The site on the biotin carboxyl carrier protein of acetyl-CoA carboxylase from Lentilactobacillus poses a problem of mixed chemistry. Tyrosine, proline and methionine lie among acids, lysines and serines, so a binder must cover nonpolar surface without stranding polar groups. Every structure and effect on binding here is computed by a model rather than measured.

Target sequence: MNIETVRELAKILKENQLSELTYQSGNDRLKLKRALTQPAAPSSPAAPEPAVSDEQNTINATTIGTFYSSKSPDDPPFVSIGDHIEIGDTIGIIEAMKVMNEIKADKAGTVTQILATDGQGVEFDEPLIQLA

Starting nanobody: QVQLVETGGGLVQAGGSLRLSCVASGGALSDYNVGWFRQAPGKERDFVAGISWSGKYTYYQDSVKGRFTISRDNAKNTVYLQMNSLKPEDTAVYYCKAADGYDFLTDSPYGVWGRGTLVTVSS

Folding the sequences together gives this model.
Amino acid sequence: MNIETVRELAKILKENQLSELTYQSGNDRLKLKRALTQPAAPSSPAAPEPAVSDEQNTINATTIGTFYSSKSPDDPPFVSIGDHIEIGDTIGIIEAMKVMNEIKADKAGTVTQILATDGQGVEFDEPLIQLA
Amino acid sequence: QVQLVETGGGLVQAGGSLRLSCVASGGALSDYNVGWFRQAPGKERDFVAGISWSGKYTYYQDSVKGRFTISRDNAKNTVYLQMNSLKPEDTAVYYCKAADGYDFLTDSPYGVWGRGTLVTVSS
């Protein structure tokens, strides 16, 4: 067995991403191993973990539309900063396609911030209320 | 049951002024939020201006801000739309609507509509 044959076998091992190759011809037996480094997955550099906790703890718009914080302009808001809310509580209204849709809390918590303003256009999944 | 009648429509030259009135009968308009809407030929009915029942909150379409003023006189059971600096694109049938909640800002079927009054602005 000559060195050219060994090189060809090593090339096959590498090109096929094998961790081990065994060759036997007559009295010759050859075993080639390589450590597979797992190809560095393209580590995207960790996408910056976006700001974490406070935005994840929000009640979001369920549809695109126009947000209102109260039942009527002269009425008090459904929720205010410092209020405790439970799942299923109405926190606002979105007008979409000329229909008023109540937005219900999908989380419980204490309101720390009201992120949307009356008459504001909101997009699907836009944060409306921040909880603690 | 409240009923609404619009008055004050007519023909006016561009740059002129009109005041529309929405007069209620059969009920107190003071219990309702009121919106003005307009429909040009071949167009959908669009919001123009709105006023809450207390009168504290007013709303205007961007194209009419600074030119139109909504007001109410609950003692006269009437809501007004003062229209100044009128343009040909303001030509439409104008409707008032009395509704609860925020429905006074949309052309939804909820609430009570007037019959409309025609405003024509000539150049």
């Amino acid at each position: 067995m000559n060195i050219e044959t060994v090189r060809e076998l090593a090339k096959i091992l590498k090109e096929n991403q094998l961790s081990e190759l065994t060759y036997q011809s007559g009295n010759d037996r050859l075993k080639l191993k390589r450590a597979l480094t797992q190809p560095a997955a393209p580590s995207s550099p960790a996408a910056p973990e976006p700001a974490v906790s406070d935005e994840q703890n929000t009640i979001n718009a369920t549809t695109i539309g126009t947000f209102y914080s109260s039942k009527s302009p002269d009425d008090p808001p459904f929720v205010s900063i410092g209020d405790h809310i439970e799942i299923g509580d109405t926190i606002g209204i979105i007008e979409a396609m000329k229909v008023m849709n109540e937005i219900k809390a999908d989380k419980a918590g204490t309101v720390t911030q009201i992120l949307a303003t009356d008459g504001q256009g909101v997009e699907f999944d836009e944060p409306l209320i921040q909880l603690a | 049951q409240v009923q609404l009648v619009e008055t004050g429509g007519g023909l006016v030259q561009a740059g002129g002024s009109l005041r529309l009135s929405c007069v209620a009968s059969g009920g107190a308009l003071s219990d309702y939020n009121v919106g003005w809407f307009r429909q040009a030929p071949g167009k959908e009915r669009d919001f123009v201006a709105g006023i809450s029942w207390s009168g504290k909150y007013t709303y205007y379409q961007d194209s009419v801000k600074g030119r139109f003023t909504i007001s109410r006189d609950n003692a006269k059971n009437t809501v007004y739309l003062q229209m100044n600096s009128l343009k040909p694109e303001d030509t439409a049938v104008y409707y008032c609507k009395a509704a609860d909640g925020y429905d006074f800002l949309t052309d939804s079927p909820y609430g009570v509509w007037g019959r409309g009054t025609l405003v024509t602005v000539s150049s």

Numbering runs sequentially along each chain, not by an antibody scheme, and residues are the binder's unless marked as the target's. Each design is compared with the parent sequence, the best one so far.

Y57R+T106I changes a CDR2 tyrosine resting on target P73 and D74 and a CDR3 threonine against target E95. Introduce the pair and predicted binding improves, so this becomes the parent sequence. R57 keeps only the proline contact, while I106 spreads across target E95, K98 and M100. The added nonpolar contact may outweigh the loss of a salt bridge from D107 to target K98, though either swap could be responsible.

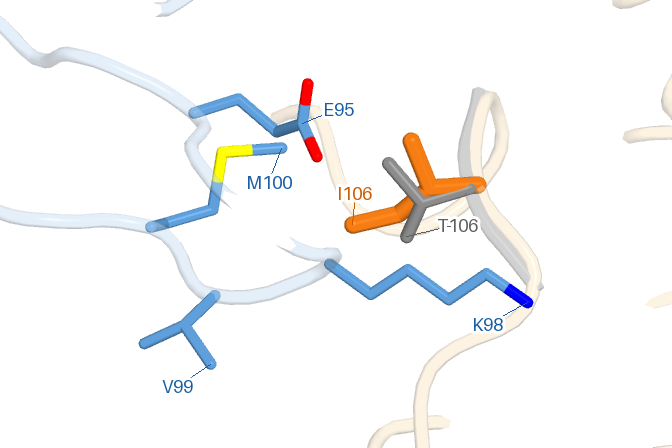
T106I beside target E95, K98 and M100, with the old side chain gray, the new one orange and target residues blue. Only one of the repeated predictions is pictured each time, with dashes for its possible hydrogen bonds; the text goes by what most predictions agree on, which may be fewer bonds.

Y102V+D107A alters CDR3, where Y102 lies against target Y68, K71, S72, P73 and M100 and hydrogen bonds to target S70, and D107 touches target K98. The predicted consequence for complex formation is a large loss. No reliable binding pose emerges, perhaps because valine has neither the ring's reach nor its hydroxyl.

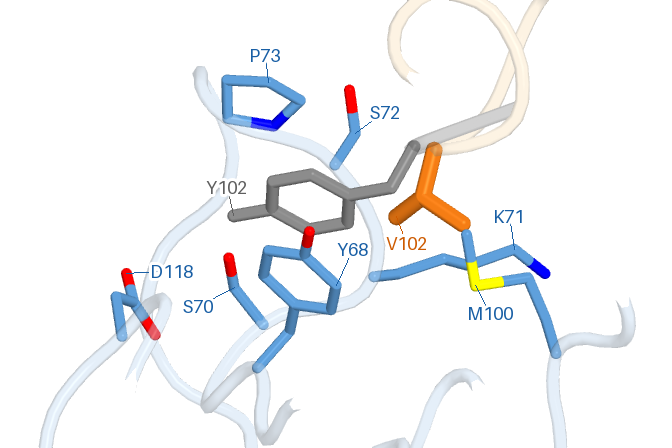
Y102V laid onto the parent's pose, near target Y68, S70, P73 and M100.

Y102D+D103T replaces the same tyrosine and its neighbor, which only grazes target M100. Once both swaps are in, the nanobody is predicted to be a far weaker binder. The model cannot place it with confidence. A short, charged aspartate is probably costly to bury where the ring sits.

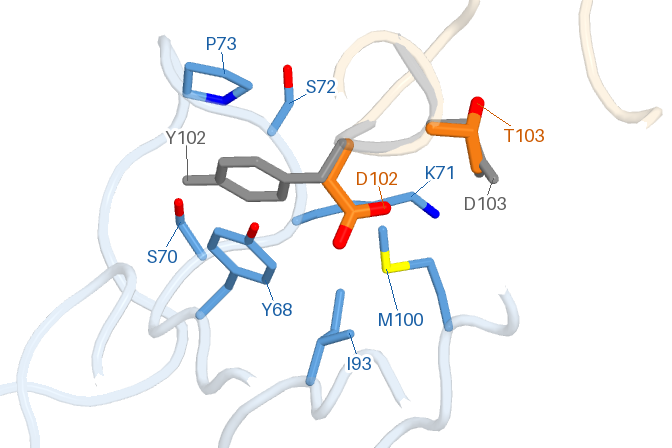
Y102D+D103T overlaid on the parent's pose, with target Y68, S70, P73 and M100.

D103S+I106S puts serines at that glancing contact and in place of the isoleucine spanning target E95, K98 and M100. Modelled binding trails that of the parent sequence by a wide margin. The complex has no dependable geometry, and a plausible cause is that serine at 106 covers too little surface.

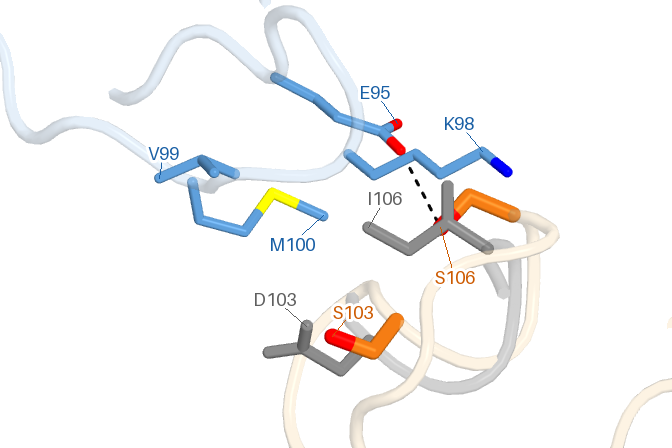
D103S+I106S near target E95, K98, V99 and M100.

N33S+F104Y shortens a CDR1 residue that hydrogen bonds to target S72 and adds a hydroxyl to a CDR3 ring lying on target P73. Make these swaps and the result is a steep decline in predicted binding. The pose is uncertain. Serine may fall short of its partner, or the new hydroxyl may lack room.

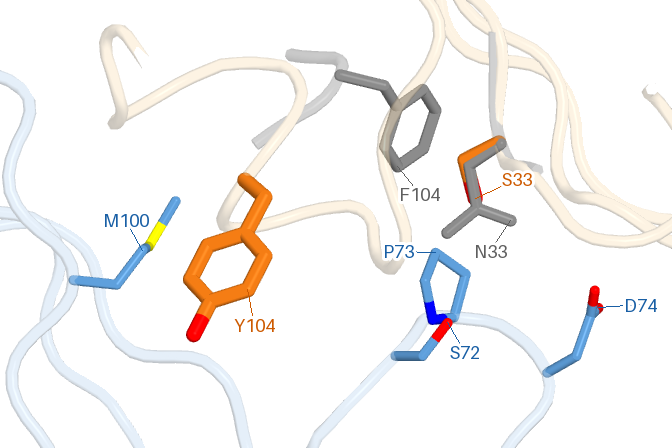
N33S+F104Y laid onto the parent's pose, with target S72, P73 and D74.

N33G+F104L revisits those contacts with target S72 and P73. The computed effect on complex formation is a large loss, and no convincing arrangement appears. Glycine has no side chain to form the hydrogen bond, and leucine has no flat face to offer the proline; either could matter.

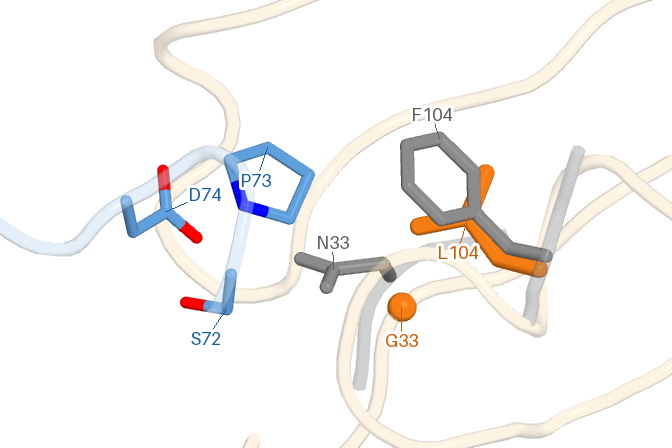
N33G+F104L beside target S72, P73 and D74.

W53R+D103Y replaces a CDR2 tryptophan, which contacts target D74 and hydrogen bonds to it through side chain and backbone, and the aspartate skimming target M100. With these in place, the nanobody is predicted to bind more tightly, and both swaps carry forward. R53 retains only the backbone bond, whereas Y103 lies on target M100 and hydrogen bonds to its backbone. D107 also gains a backbone bond to target K98. The contacts suggest that the tyrosine fills underused space, although its effect is not isolated.

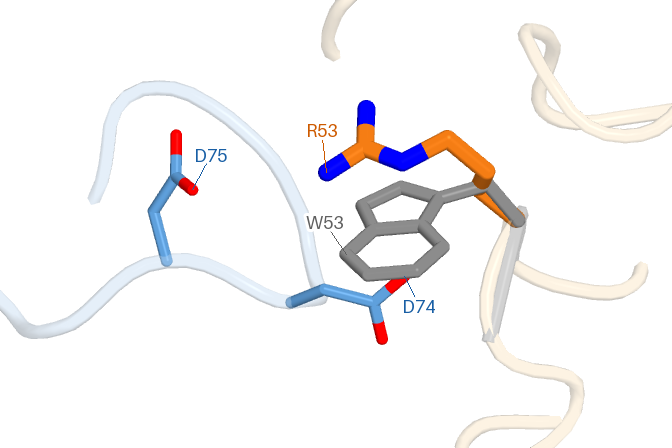
W53R next to target D74 and D75.

R57F+F104V changes two residues that lean on target P73. Predicted binding falls far behind that of the parent sequence, with no trustworthy pose. Proline pairs well with aromatic faces, and a ring at 57 may be unable to replace the one removed at 104.

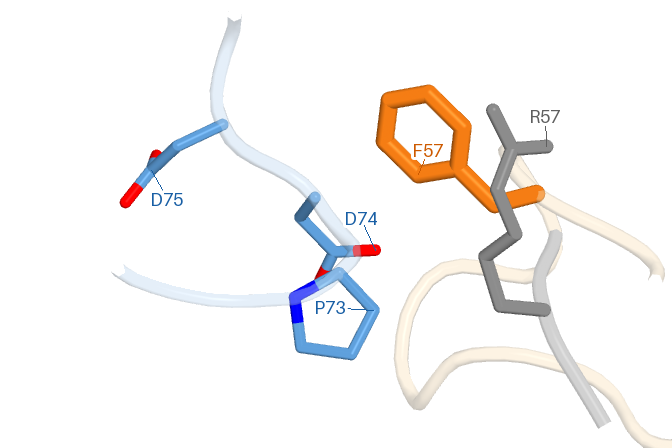
R57F beside target P73, D74 and D75.

N33L+Y103K exchanges the asparagine bonded to target S72 and the tyrosine on target M100. Introduce both and computed binding drops sharply. The model settles on no clear complex. Leucine cannot make the amide's hydrogen bond, and flexible lysine probably covers the methionine less well than a ring.

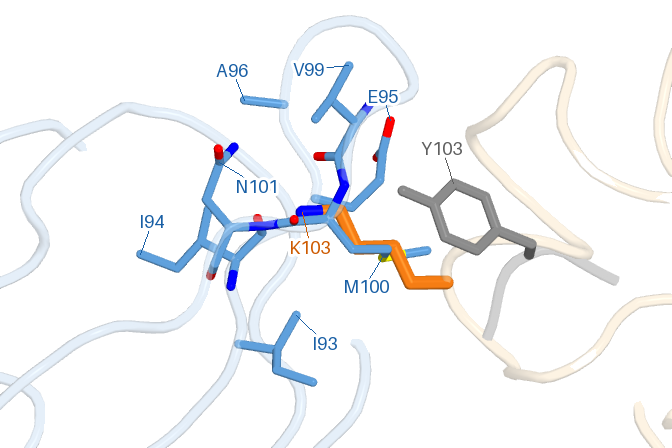
Y103K overlaid on the parent's pose, near target E95, V99 and M100.

L105G+I106V trims CDR3 where L105 meets target Y68 and I106 meets target E95, K98 and M100. For complex formation, the prediction is a large loss. The placement is unreliable, but glycine likely leaves the target tyrosine uncovered and loosens the loop.

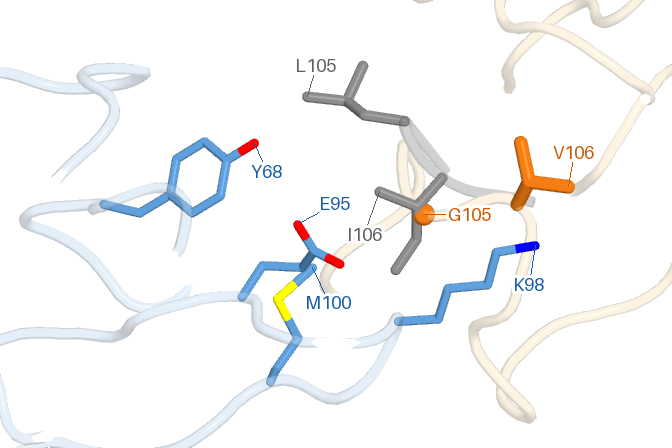
L105G+I106V laid onto the parent's pose, with target Y68, E95, K98 and M100.

Y102R+I106T replaces the tyrosine nestled between target Y68, the S70 to P73 loop and M100, along with the isoleucine over target E95, K98 and M100. So changed, the nanobody becomes a weaker binder in the model. R102 still touches target Y68, P73 and M100, hydrogen bonds to target S70 and adds a salt bridge to target D118, but leaves target K71 and S72. T106 reaches only target E95, and D107 loses its backbone bond to target K98. The new charge pair apparently does not repay these losses.

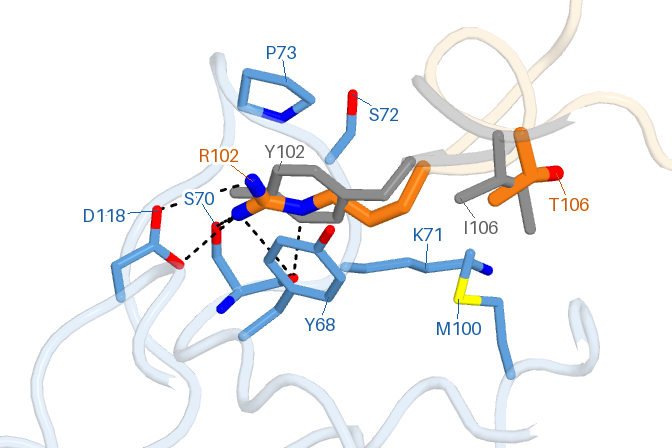
Y102R+I106T with target Y68, S70, P73, M100 and D118.

F104W+D107G enlarges the ring on target P73 and strips the side chain from a residue whose backbone bonds to target K98. Expected binding lags far behind that of the parent sequence, and the pose is unresolved. Tryptophan may crowd its surroundings, while glycine could make the loop too mobile.

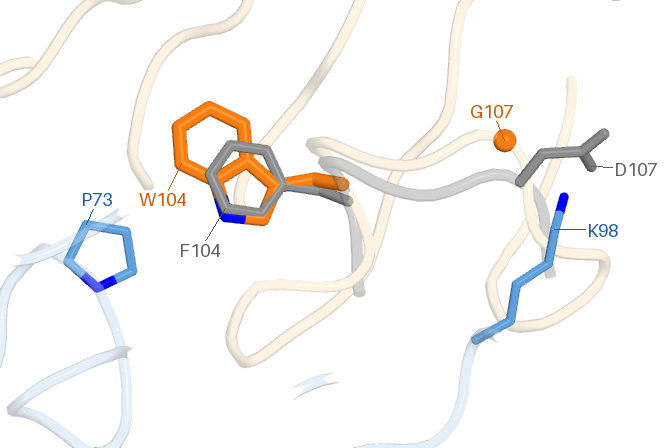
F104W+D107G near target P73 and K98.

R53N+S108R changes the residue whose backbone bonds to target D74 and a CDR3 serine that just brushes target K98. Make the two swaps and what follows is a large decline in predicted binding. Yet N53 keeps the backbone bond, and R108 lies along target K98 and hydrogen bonds to the backbone of target M97 and K98. These contacts do not explain the result.

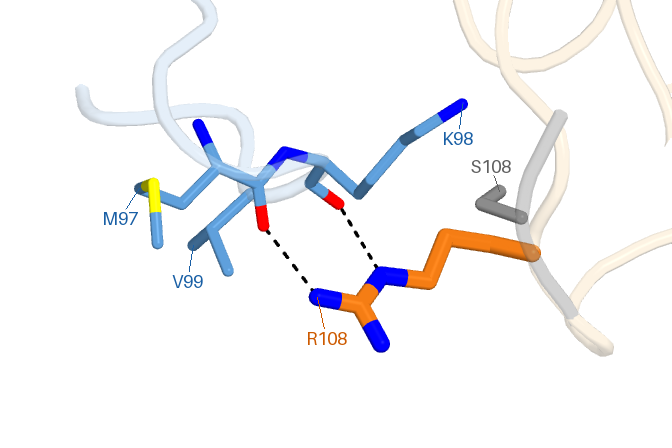
S108R beside target M97, K98 and V99.

R53F+I106N alters the same backbone partner of target D74, plus the isoleucine against target E95, K98 and M100. The predicted consequence for complex formation is a gain, making this the parent sequence. F53 keeps the backbone bond and rests against target D74. N106 hydrogen bonds to target E95 and to the backbone of target K98. Nearby, Y103 picks up target V99, and D107 trades its backbone bond for close contact with target K98. An amide may suit this polar edge better than a hydrocarbon, though the ring at 53 may also contribute.

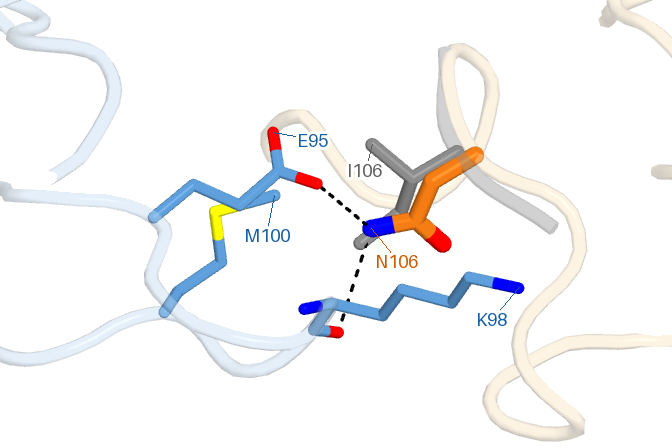
I106N among target E95, K98 and M100.

Y103F+N106H removes the hydroxyl from the tyrosine on target V99 and M100 and replaces the amide bridging target E95 and K98. With both swaps, the nanobody is expected to bind far more weakly. F103 touches target M100 without the bond to its backbone. H106 turns toward target T66, Y68 and E95, hydrogen bonding to the latter two. S108 and P109 now meet target K98 in place of D107, while N33 loses target S72 and Y102 loses target M100. This suggests that the whole binder shifts into a poorer fit.

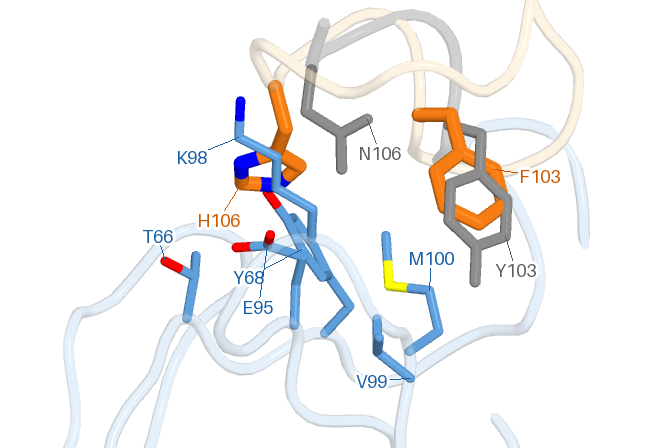
Y103F+N106H with target T66, Y68, E95, K98 and M100.

Y102D+D107E puts an acid in place of the tyrosine on target Y68, S70 to P73 and M100, and lengthens the aspartate that now forms a salt bridge with target K98. Computed binding falls well short of the parent sequence's, a large loss with no credible pose. Since the charge at 107 is conserved, the missing ring is the likelier cause.

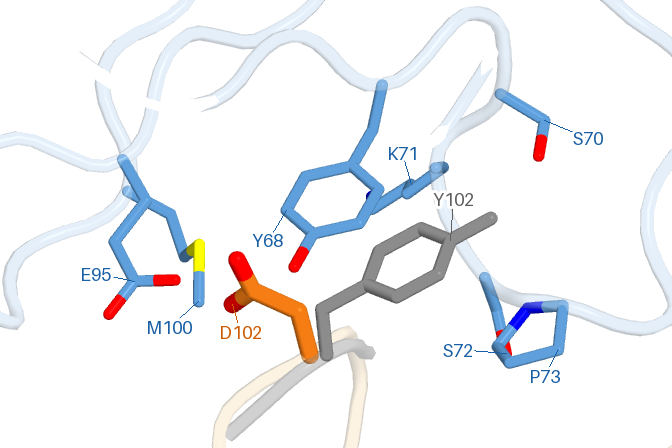
Y102D overlaid on the parent's pose, near target Y68, S70, P73 and M100.

G101Y+F104W adds bulk at a CDR3 glycine that skims target K71, S72 and P73, and at the ring on target P73. Introduce them and modelled binding declines steeply. Y101 reaches target K71, I93, M100 and E102, hydrogen bonding to the last, and W104 stays on the proline. However, N33 loses its bond to target S72, and S52 comes off target P73. The larger rings may pry the binder away from that loop.

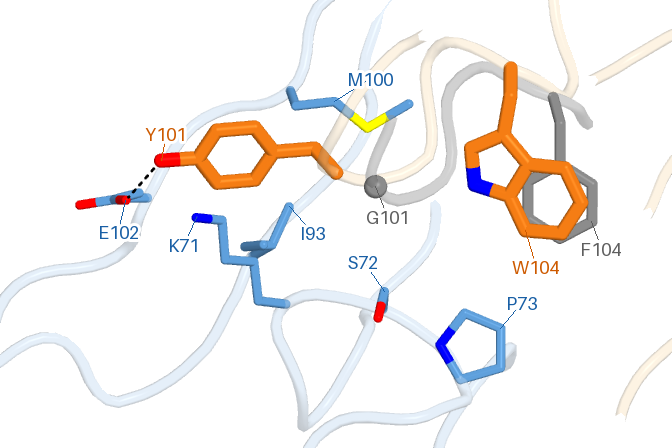
G101Y+F104W with target K71, P73, I93, M100 and E102.

Y103K+F104Y changes adjacent rings, one on target V99 and M100 and the other on target P73. The expected effect on complex formation is a large loss, and the binder finds no well-defined position. Each swap also appears in an earlier design that fares poorly, but never alone, so the lost ring and the added hydroxyl both remain suspects.

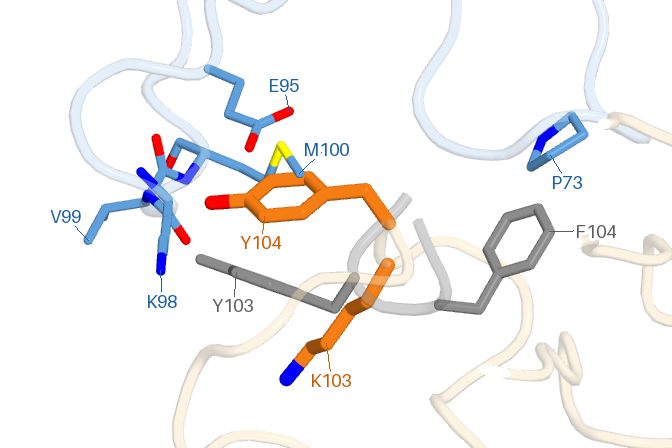
Y103K+F104Y laid onto the parent's pose, with target P73, V99 and M100.

The best design overall carries W53F+Y57R+D103Y+T106N relative to the start. It is predicted to bind far better than the starting nanobody, and its interface is modelled with confidence.

Its sequence is: QVQLVETGGGLVQAGGSLRLSCVASGGALSDYNVGWFRQAPGKERDFVAGISFSGKRTYYQDSVKGRFTISRDNAKNTVYLQMNSLKPEDTAVYYCKAADGYYFLNDSPYGVWGRGTLVTVSS

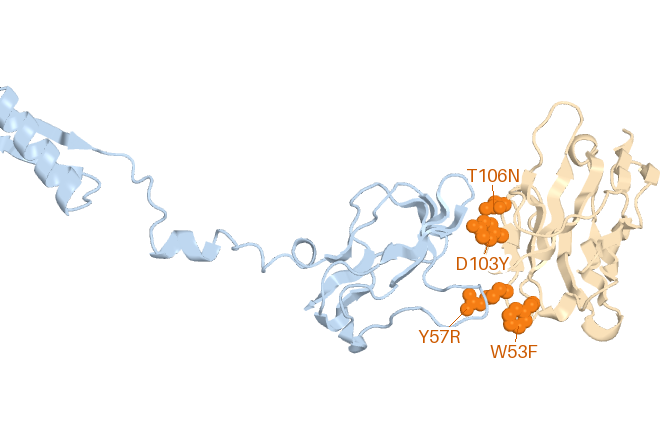
The whole final complex, with the target pale blue, the binder pale orange and side chains that differ from the start as orange spheres.

The predictions favor a binder that surrounds target P73 with aromatic rings and satisfies the polar groups on either side. Y102 is central, with F104 and Y59 also on the proline, R57 alongside and L105 on target Y68. N33 supplies an amide for target S72, while S52 and S54 offer small hydroxyl groups to target D74. Position 53 bonds to that acid through its backbone with varied side chains, and the best design has phenylalanine there.

Along the target's E95 to M100 stretch, the predictions favor tyrosine at 103 for both packing and hydrogen bonding, a compact amide at 106, and aspartate at 107 opposite target K98. They disfavor designs that replace N33, Y102 or F104, put glycine into the contacting part of CDR3, or add bulk at 101 or 108, even when new contacts appear. Because every swap comes with a partner, these preferences for individual positions remain inferences.